# Fitting a nanobody to a charged patch on a DUF1294 protein

An arginine sits in a loop between two helices, with a proline close by on either side and a glutamate just beyond. With several other basic residues, it forms our site on a DUF1294 domain-containing protein from Planctomycetota. What should a nanobody offer such a surface?

Target sequence: MRVNITVAGVYGLMSLITFVAYYLDKRAARLGRPRTPEVTLHVLEIFGGWPGALVAQRLIRHKNAKLSYQFVFWVIVMVHVAGWAMVWKQT

Starting nanobody: EVQLVESGGGLVQTGGSLRLSCTASGSIAELDDWGWYRQVPGTQYELVAGIDDDGDIHYEDSVKGRFTISRDNAKNTLYLQMNSLKPEDTGMYYCAGWNDLLSEYSWGQGTQVTVSS

Modelled complex:
């Protein structure tokens, strides 16, 4: 399947936004300030930010220990992968 | 709603030690990060020590090497071992943590720590 520039751009932008959101959330935790709700992070991941979230989990080492968060995250990833697999199958 | 109950505060001499305890109850979800905050009279709250949801521990510079934070997940209890106490450590100590379900910090009632010279 060929990824067009628009789809690549959306994933790229959302991944950057999501990575920054993870960084700011980790900083908020370190400073004892209001945190970003997990739902908000998951919404960013749903809209194409999950690659940025995955990078952030590895580089910043944030959100990678909580099992409930990880379950929802990987469900989101699996939905994206399945969605692209279905698109490819139909072509 | 999460309820946090602090205990272990009191009056202690300079150079002494106290151990603060914070027990969480009534929680629908585990707190994402736990920490001890203090308010020295006339100042804002400051984070003294905390354990975030990734397990990373951080301390305020003035307490490094003297205070040790730990948690007992089986008892839902957060501890702060305060050694080599100084008069400037005097203040109201609060246990607090981020409750993601409620999108807010849950605060305890506070326990007073007074260090005499």
């Amino acid at each position: 399947m060929r990824v067009n520039i628009t789809v690549a751009g959306v994933y790229g932008l959302m991944s950057l936004i999501t990575f920054v959101a993870y960084y700011l959330d980790k900083r908020a935790a370190r400073l004892g300030r209001p945190r970003t709700p997990e739902v908000t992070l998951h919404v960013l991941e749903i809209f194409g930010g999950w690659p940025g979230a995955l990078v952030a989990q590895r580089l910043i080492r944030h959100k990678n220990a909580k099992l409930s968060y990880q379950f929802v995250f990987w469900v989101i990833v699996m939905v994206h992968v399945a969605g692209w697999a279905m698109v490819w199958k139909q072509t | 709603e999460v309820q946090l109950v602090e205990s272990g505060g009191g009056l202690v001499q300079t150079g002494g030690s106290l151990r603060l305890s914070c027990t969480a109850s009534g929680s629908i979800a585990e707190l994402d990060d736990w920490g001890w905050y203090r308010q020295v009279p006339g100042t804002q709250y400051e984070l003294v020590a905390g354990i975030d949801d990734d397990g990373d521990i951080h301390y305020e510079d003035s307490v490094k090497g003297r205070f040790t934070i730990s948690r007992d997940n089986a008892k839902n209890t957060l501890y702060l071992q305060m050694n080599s106490l100084k008069p400037e450590d005097t203040g109201m100590y609060y246990c607090a943590g981020w409750n993601d379900l409620l999108s807010e910090y849950s605060w305890g009632q506070g326990t007073q720590v007074t260090v005499s010279s």

Every structure and binding outcome here is computed, not measured. Numbering runs sequentially along each chain, without an antibody scheme; our arginine is target Arg35. Each candidate edits the parent, the best binder so far.

## 1. His58 to Glu, Trp98 to Asn

In the binder, CDR2's His58 rests against target Arg30, and CDR3's Trp98 against target Pro34 and Arg35. Are Glu58 and Asn98 an upgrade?

Result: No, a predicted downgrade, so the parent stays. No reliable pose emerges. Losing ring surfaces probably costs packing, though neither edit is tested alone.

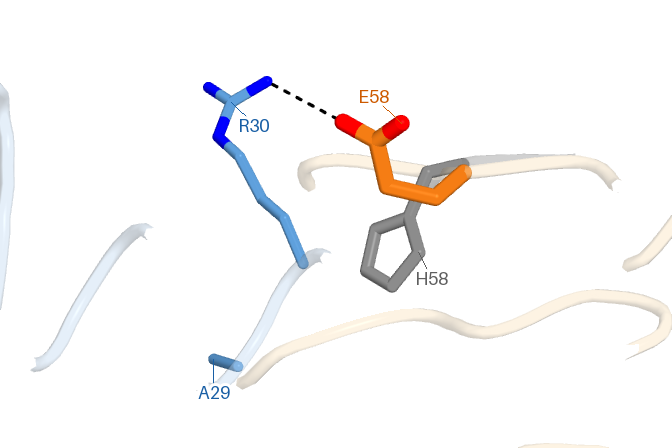
His58 to Glu near target Ala29 and Arg30, with the old side chain gray, the new orange and target residues blue. Throughout, dashed lines are the polar contacts of just the one model drawn; the text counts only contacts that most of the models share.

## 2. Asp33 to Ser, Asp53 to Glu

Asp33 in CDR1 and Asp53 in CDR2 both form salt bridges with target Arg35; Asp53 also pairs with target Lys63. Do Ser33 and Glu53 render the modelled binder less effective?

Result: No, it is predicted to be far more effective, and becomes the parent. Ser33 hydrogen-bonds to Arg35, while Glu53 keeps both bridges despite nearing target Asp25. Binder Asp54 gains contacts with target Arg61, Lys63 and Asn64. Together, the edits may ease crowding among acids and seat CDR2 better.

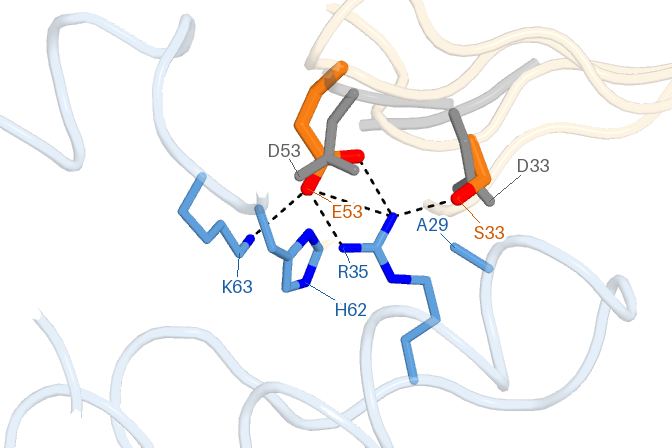
Asp33 to Ser and Asp53 to Glu near target Arg35 and Lys63.

## 3. Asp100 to Asn

CDR3's Asp100 lies against target Glu38 and hydrogen-bonds to its backbone, despite their like charges. Is asparagine likely to make the binder stickier?

Result: No, predicted binding is about unchanged, and the parent stays. Asn100 keeps both contacts, removes the repulsion and adds a hydrogen bond to Glu38. The contacts do not explain why no gain follows.

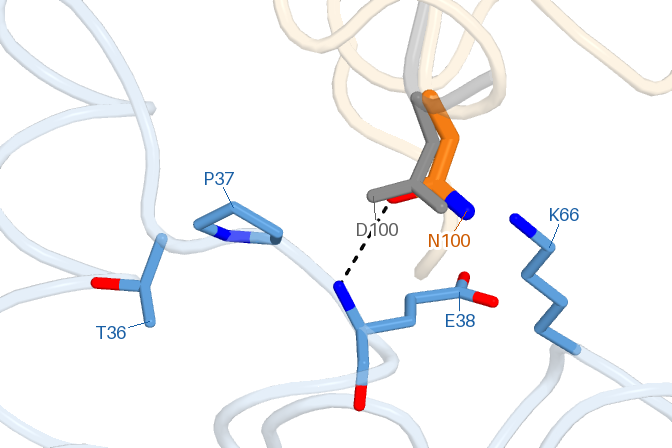
Asp100 to Asn near target Pro37 and Glu38.

## 4. His58 to Tyr

Binder His58 touches only target Arg30. Which way does tyrosine shift predicted affinity?

Result: Upward; computed affinity rises, and Tyr58 is carried forward. It lies against both Ala29 and Arg30 of the target, so the larger ring probably covers this helix end better.

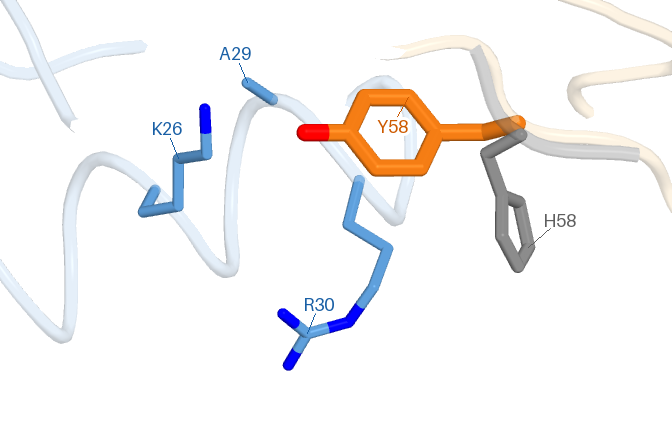
His58 to Tyr near target Lys26, Ala29 and Arg30.

## 5. Asp32 to Leu

CDR1's Asp32 forms salt bridges with target Lys63 and Lys66, but sits near the target's acidic Glu38. Is leucine an upgrade?

Result: No, more of a predicted sidegrade, and it is not kept. Leu32 nestles against Glu38 and Lys66, while binder Asp54 loses some contacts. Packing and relief from repulsion may roughly repay the lost bridges.

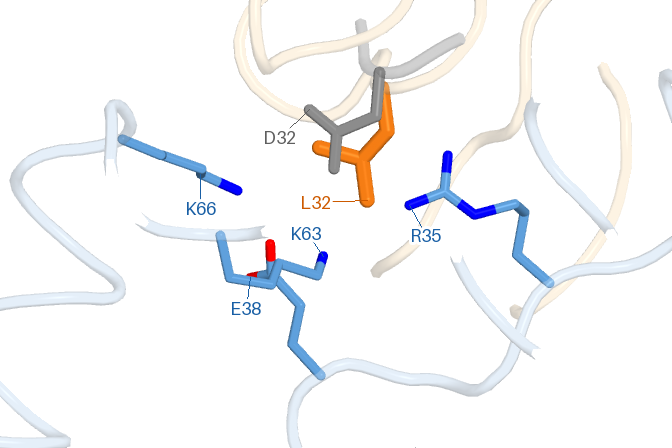
Asp32 to Leu near target Glu38, Lys63 and Lys66.

## 6. Leu31 to Phe, Asp32 to Leu, Ser103 to Gly

Binder Leu31 in CDR1 has no steady partner, Asp32 still pairs with the two lysines, and CDR3's Ser103 grazes target Pro37. Do Phe31, Leu32 and Gly103 render the modelled binder less effective?

Result: No, it is predicted to be more effective, and all three edits stay. Leu32 now lies against target Arg35 and Glu38, its backbone hydrogen-bonding to Arg35. Binder Tyr37 and Tyr58 gain hydrogen bonds to the target's Gly32 backbone and Lys26, respectively. Phe31 and Gly103 make no lasting contact, but since leucine alone is neutral, one or both may help through loop shape.

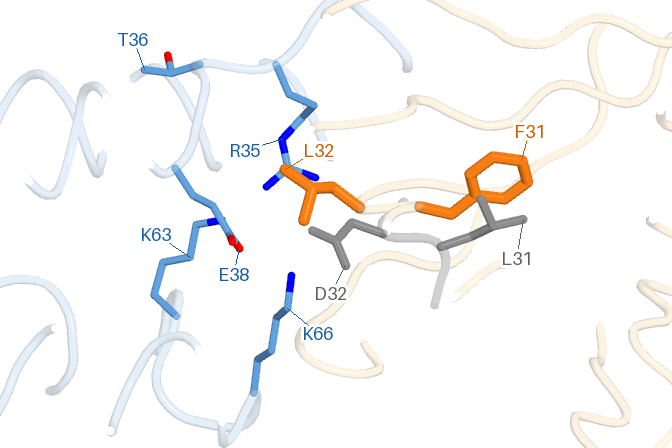
Leu31 to Phe and Asp32 to Leu near target Arg35 and Glu38.

## 7. Leu32 to Lys, Asp56 to Glu, Tyr58 to Phe

Binder Leu32 covers target Arg35 and Glu38. In CDR2, Asp56 forms a salt bridge with target Lys26, and Tyr58 a hydrogen bond. Are Lys32, Glu56 and Phe58 likely to make the binder stickier?

Result: No, it is predicted to be far less sticky, with no dependable pose. The parent stays. Lengthening the acid and removing the hydroxyl may disturb the hold on Lys26, or Arg35 may repel the new lysine.

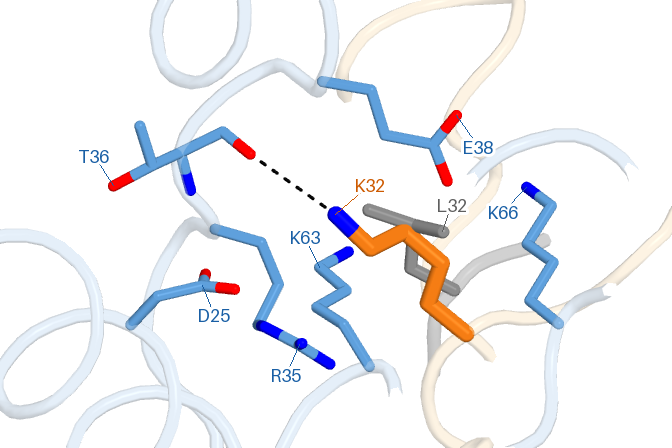
Leu32 to Lys near target Arg35, Glu38 and Lys66.

## 8. Asp54 to Phe, Tyr105 to Leu

CDR2's Asp54 pairs with target Lys26 and hydrogen-bonds to target His62 and the Lys63 backbone. CDR3's Tyr105 hydrogen-bonds to the target backbone at Gly32 and Arg33. Which way do Phe54 and Leu105 shift predicted affinity?

Result: Downward; computed affinity drops steeply, and both edits are discarded. The pose is uncertain, but neither new side chain can make those polar contacts, a plausible cause.

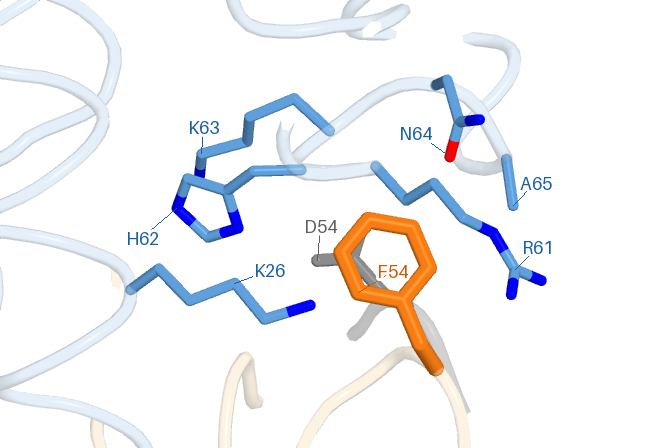
Asp54 to Phe near target Lys26, His62 and Lys63.

## 9. Leu32 to Gly, Glu53 to Met

Binder Leu32 leans on target Arg35 and Glu38, while Glu53 bridges target Arg35 and Lys63. Are Gly32 and Met53 an upgrade?

Result: No, a large predicted downgrade without a trustworthy pose, so the parent stands. Glycine has no side chain and methionine no charge, so packing and salt bridges probably vanish together.

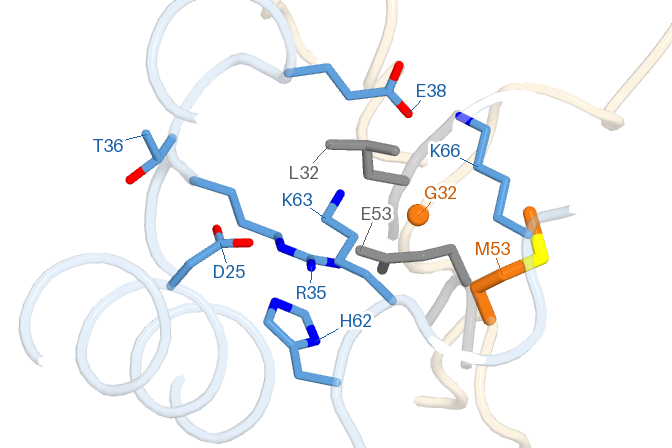
Leu32 to Gly and Glu53 to Met near target Arg35, Glu38 and Lys63.

## 10. Glu53 to Asp, Tyr58 to His

Binder Glu53 pairs with target Arg35 and Lys63; Tyr58 touches target Lys26, Ala29 and Arg30. Does restoring Asp53 and His58 render the modelled binder less effective?

Result: No; it is predicted to be about equally effective, and the parent stays. Asp53 keeps both bridges and His58 still meets Arg30, which may suffice. Tyrosine's earlier advantage may depend on its surroundings, or be offset here.

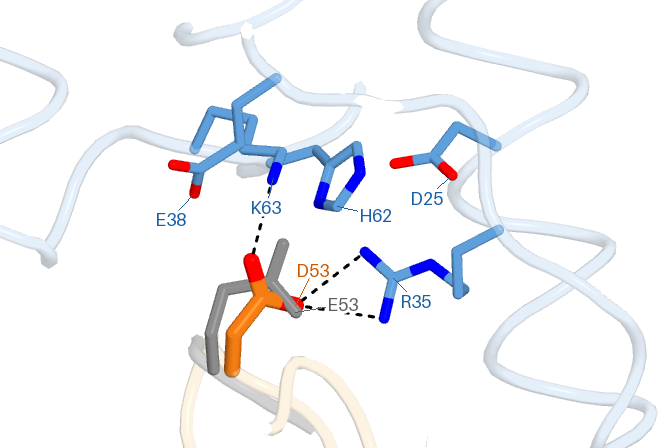
Glu53 to Asp near target Asp25, Arg35 and Lys63.

## 11. Leu32 to Met, Asp54 to Glu, Tyr58 to Ile

Binder Leu32 meets target Arg35 and Glu38, Asp54 links target Lys26 and His62, and Tyr58 covers target Ala29 and Arg30. Are Met32, Glu54 and Ile58 likely to make the binder stickier?

Result: No, it is expected to be much less sticky, and is set aside. No pose is convincing. Glutamate may be too long for Asp54's niche, though the lost ring or the flexible methionine could equally be responsible.

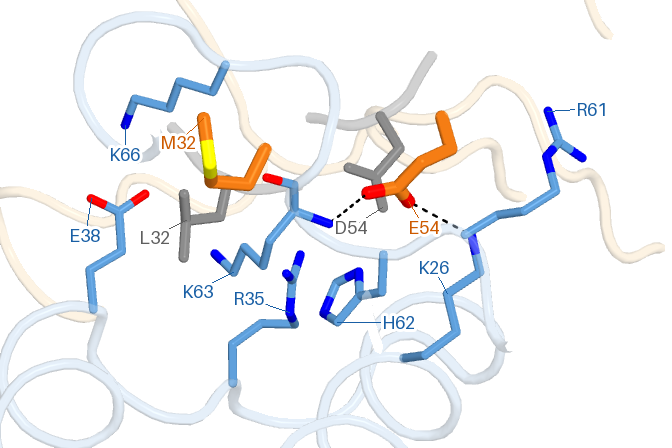
Leu32 to Met and Asp54 to Glu near target Lys26, Arg35 and His62.

## 12. Leu32 to Ala, Glu53 to Asp

Binder Leu32 rests on target Arg35 and Glu38, and Glu53 bridges target Arg35 and Lys63. Which way does shortening them to Ala32 and Asp53 shift predicted affinity?

Result: Downward; modelled affinity falls sharply, and the parent stays. Asp53 retains the bridges, but Ala32 keeps only its backbone hydrogen bond. Since candidate 10 tolerates Asp53, lost leucine packing is the likelier cause.

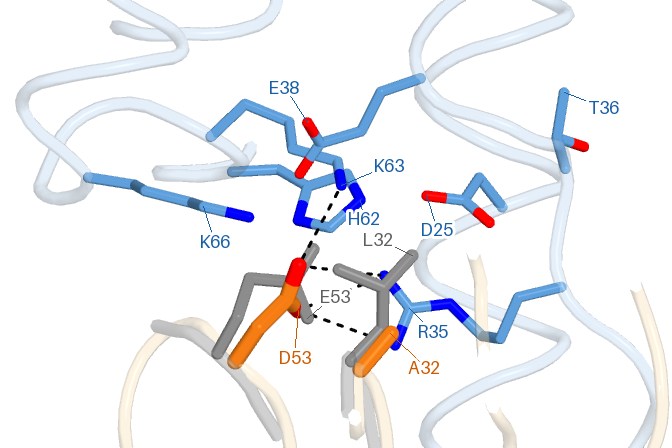
Leu32 to Ala and Glu53 to Asp near target Arg35, Glu38 and Lys63.

## 13. Leu32 to Val, Asp100 to Asn

Binder Leu32 and Asp100 both press against target Glu38, with Leu32 also on target Arg35. Are Val32 and Asn100 an upgrade?

Result: No, a large predicted downgrade, and neither is kept. Val32 touches Arg35 but misses Glu38. Asn100 hydrogen-bonds to Glu38, though no longer to its backbone. Asparagine alone is neutral in candidate 3, which points toward valine's shorter reach or the combination.

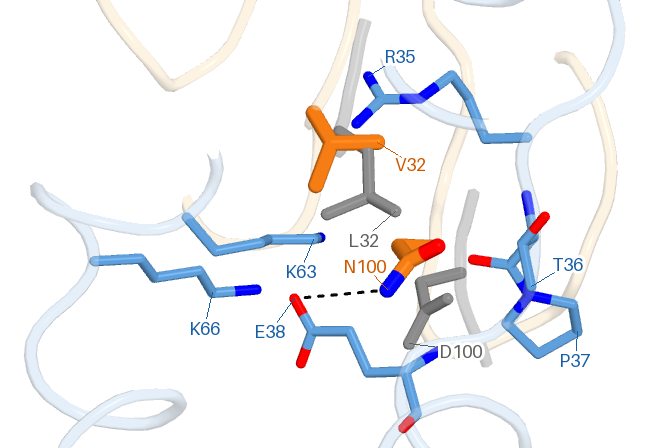
Leu32 to Val and Asp100 to Asn near target Arg35 and Glu38.

## 14. Asp52 to Tyr

CDR2's Asp52 forms a salt bridge with target Lys26. Does tyrosine render the modelled binder less effective?

Result: Yes, it is predicted to be far less effective, and the parent stays. No reliable pose remains. A bulky neutral ring probably both removes the bridge and crowds the acids around Lys26.

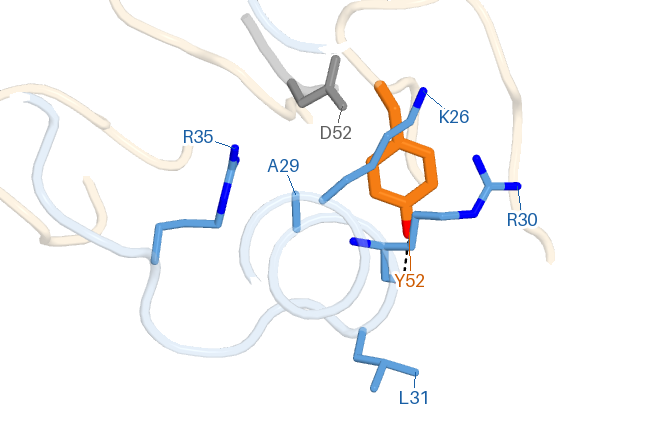
Asp52 to Tyr near target Lys26, Ala29 and Arg35.

## 15. Asp52 to Gly, Asp54 to Met, Tyr58 to Ile

Binder Asp52, Asp54 and Tyr58 all make polar contacts with target Lys26. Are Gly52, Met54 and Ile58 likely to make the binder stickier?

Result: No, predicted binding is far weaker, and the edits are dropped. The binder cannot be placed with confidence, plausibly because Lys26 loses most of its partners.

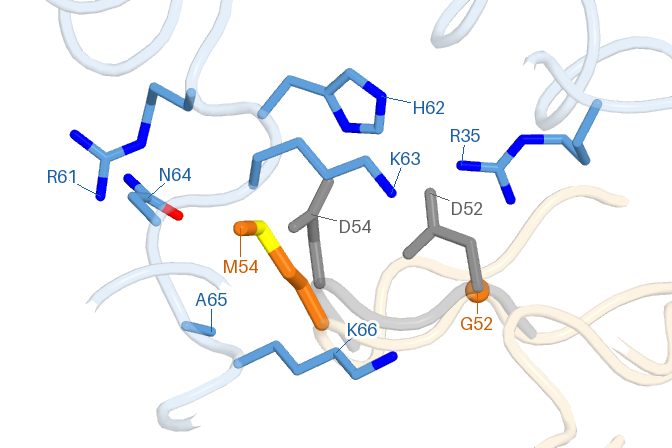
Asp52 to Gly and Asp54 to Met, laid onto the parent's pose, near target Arg35, His62 and Lys63.

## 16. Asp100 to Val

Binder Asp100 still sits against target Glu38 and hydrogen-bonds to its backbone. Which way does valine shift predicted affinity?

Result: Downward; computed affinity drops greatly, and the parent stands. Val100 only brushes target Glu38 and Lys66. Binder Leu32 loses its Glu38 contact, and binder Tyr37 its hydrogen bond. Because asparagine alone is tolerated, hydrogen bonding seems to matter more here than charge.

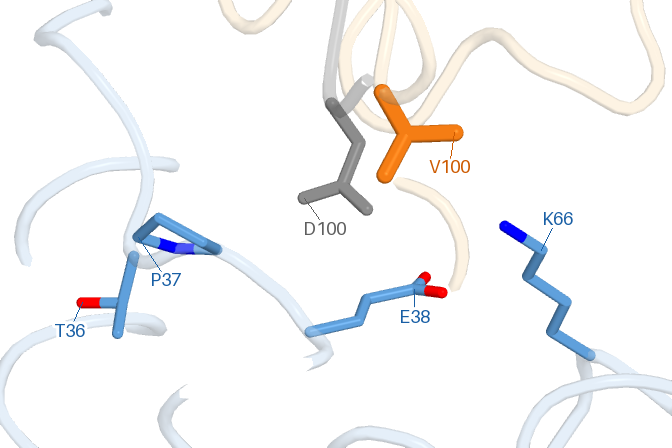
Asp100 to Val near target Glu38 and Lys66.

## What the target wants

The best design is candidate 6, predicted to bind far better than the start, with a confidently modelled interface. It carries Leu31 to Phe, Asp32 to Leu, Asp33 to Ser, Asp53 to Glu, His58 to Tyr and Ser103 to Gly.

Final nanobody: EVQLVESGGGLVQTGGSLRLSCTASGSIAEFLSWGWYRQVPGTQYELVAGIDEDGDIYYEDSVKGRFTISRDNAKNTLYLQMNSLKPEDTGMYYCAGWNDLLGEYSWGQGTQVTVSS

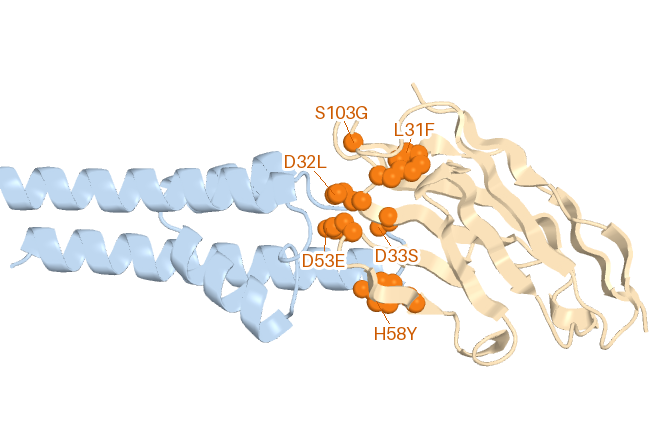
The final complex, target pale blue and binder pale orange, with side chains changed from the start as orange spheres.

The predictions favor an acidic CDR2: aspartates at 52, 54 and 56 around target Lys26, though only Asp52 is tested alone, and either acid at 53 for target Arg35 and Lys63. They favor Ser33, introduced together with Glu53, and a ring at 58, where tyrosine beats histidine in the one direct comparison.

At binder position 32, they favor leucine spanning target Arg35 and Glu38; aspartate matches leucine in an earlier parent, perhaps through its salt bridges. Position 100 suits a small hydrogen-bonding side chain. The binder's Trp98, Tyr105 and framework Tyr37 and Leu47 cover the target from Leu31 to Arg35, although none is edited alone.

The predictions disfavor replacing the CDR2 acids with hydrophobic residues, trimming Leu32 to a smaller nonpolar residue, and removing a like-charge contact at the cost of the hydrogen bond beside it.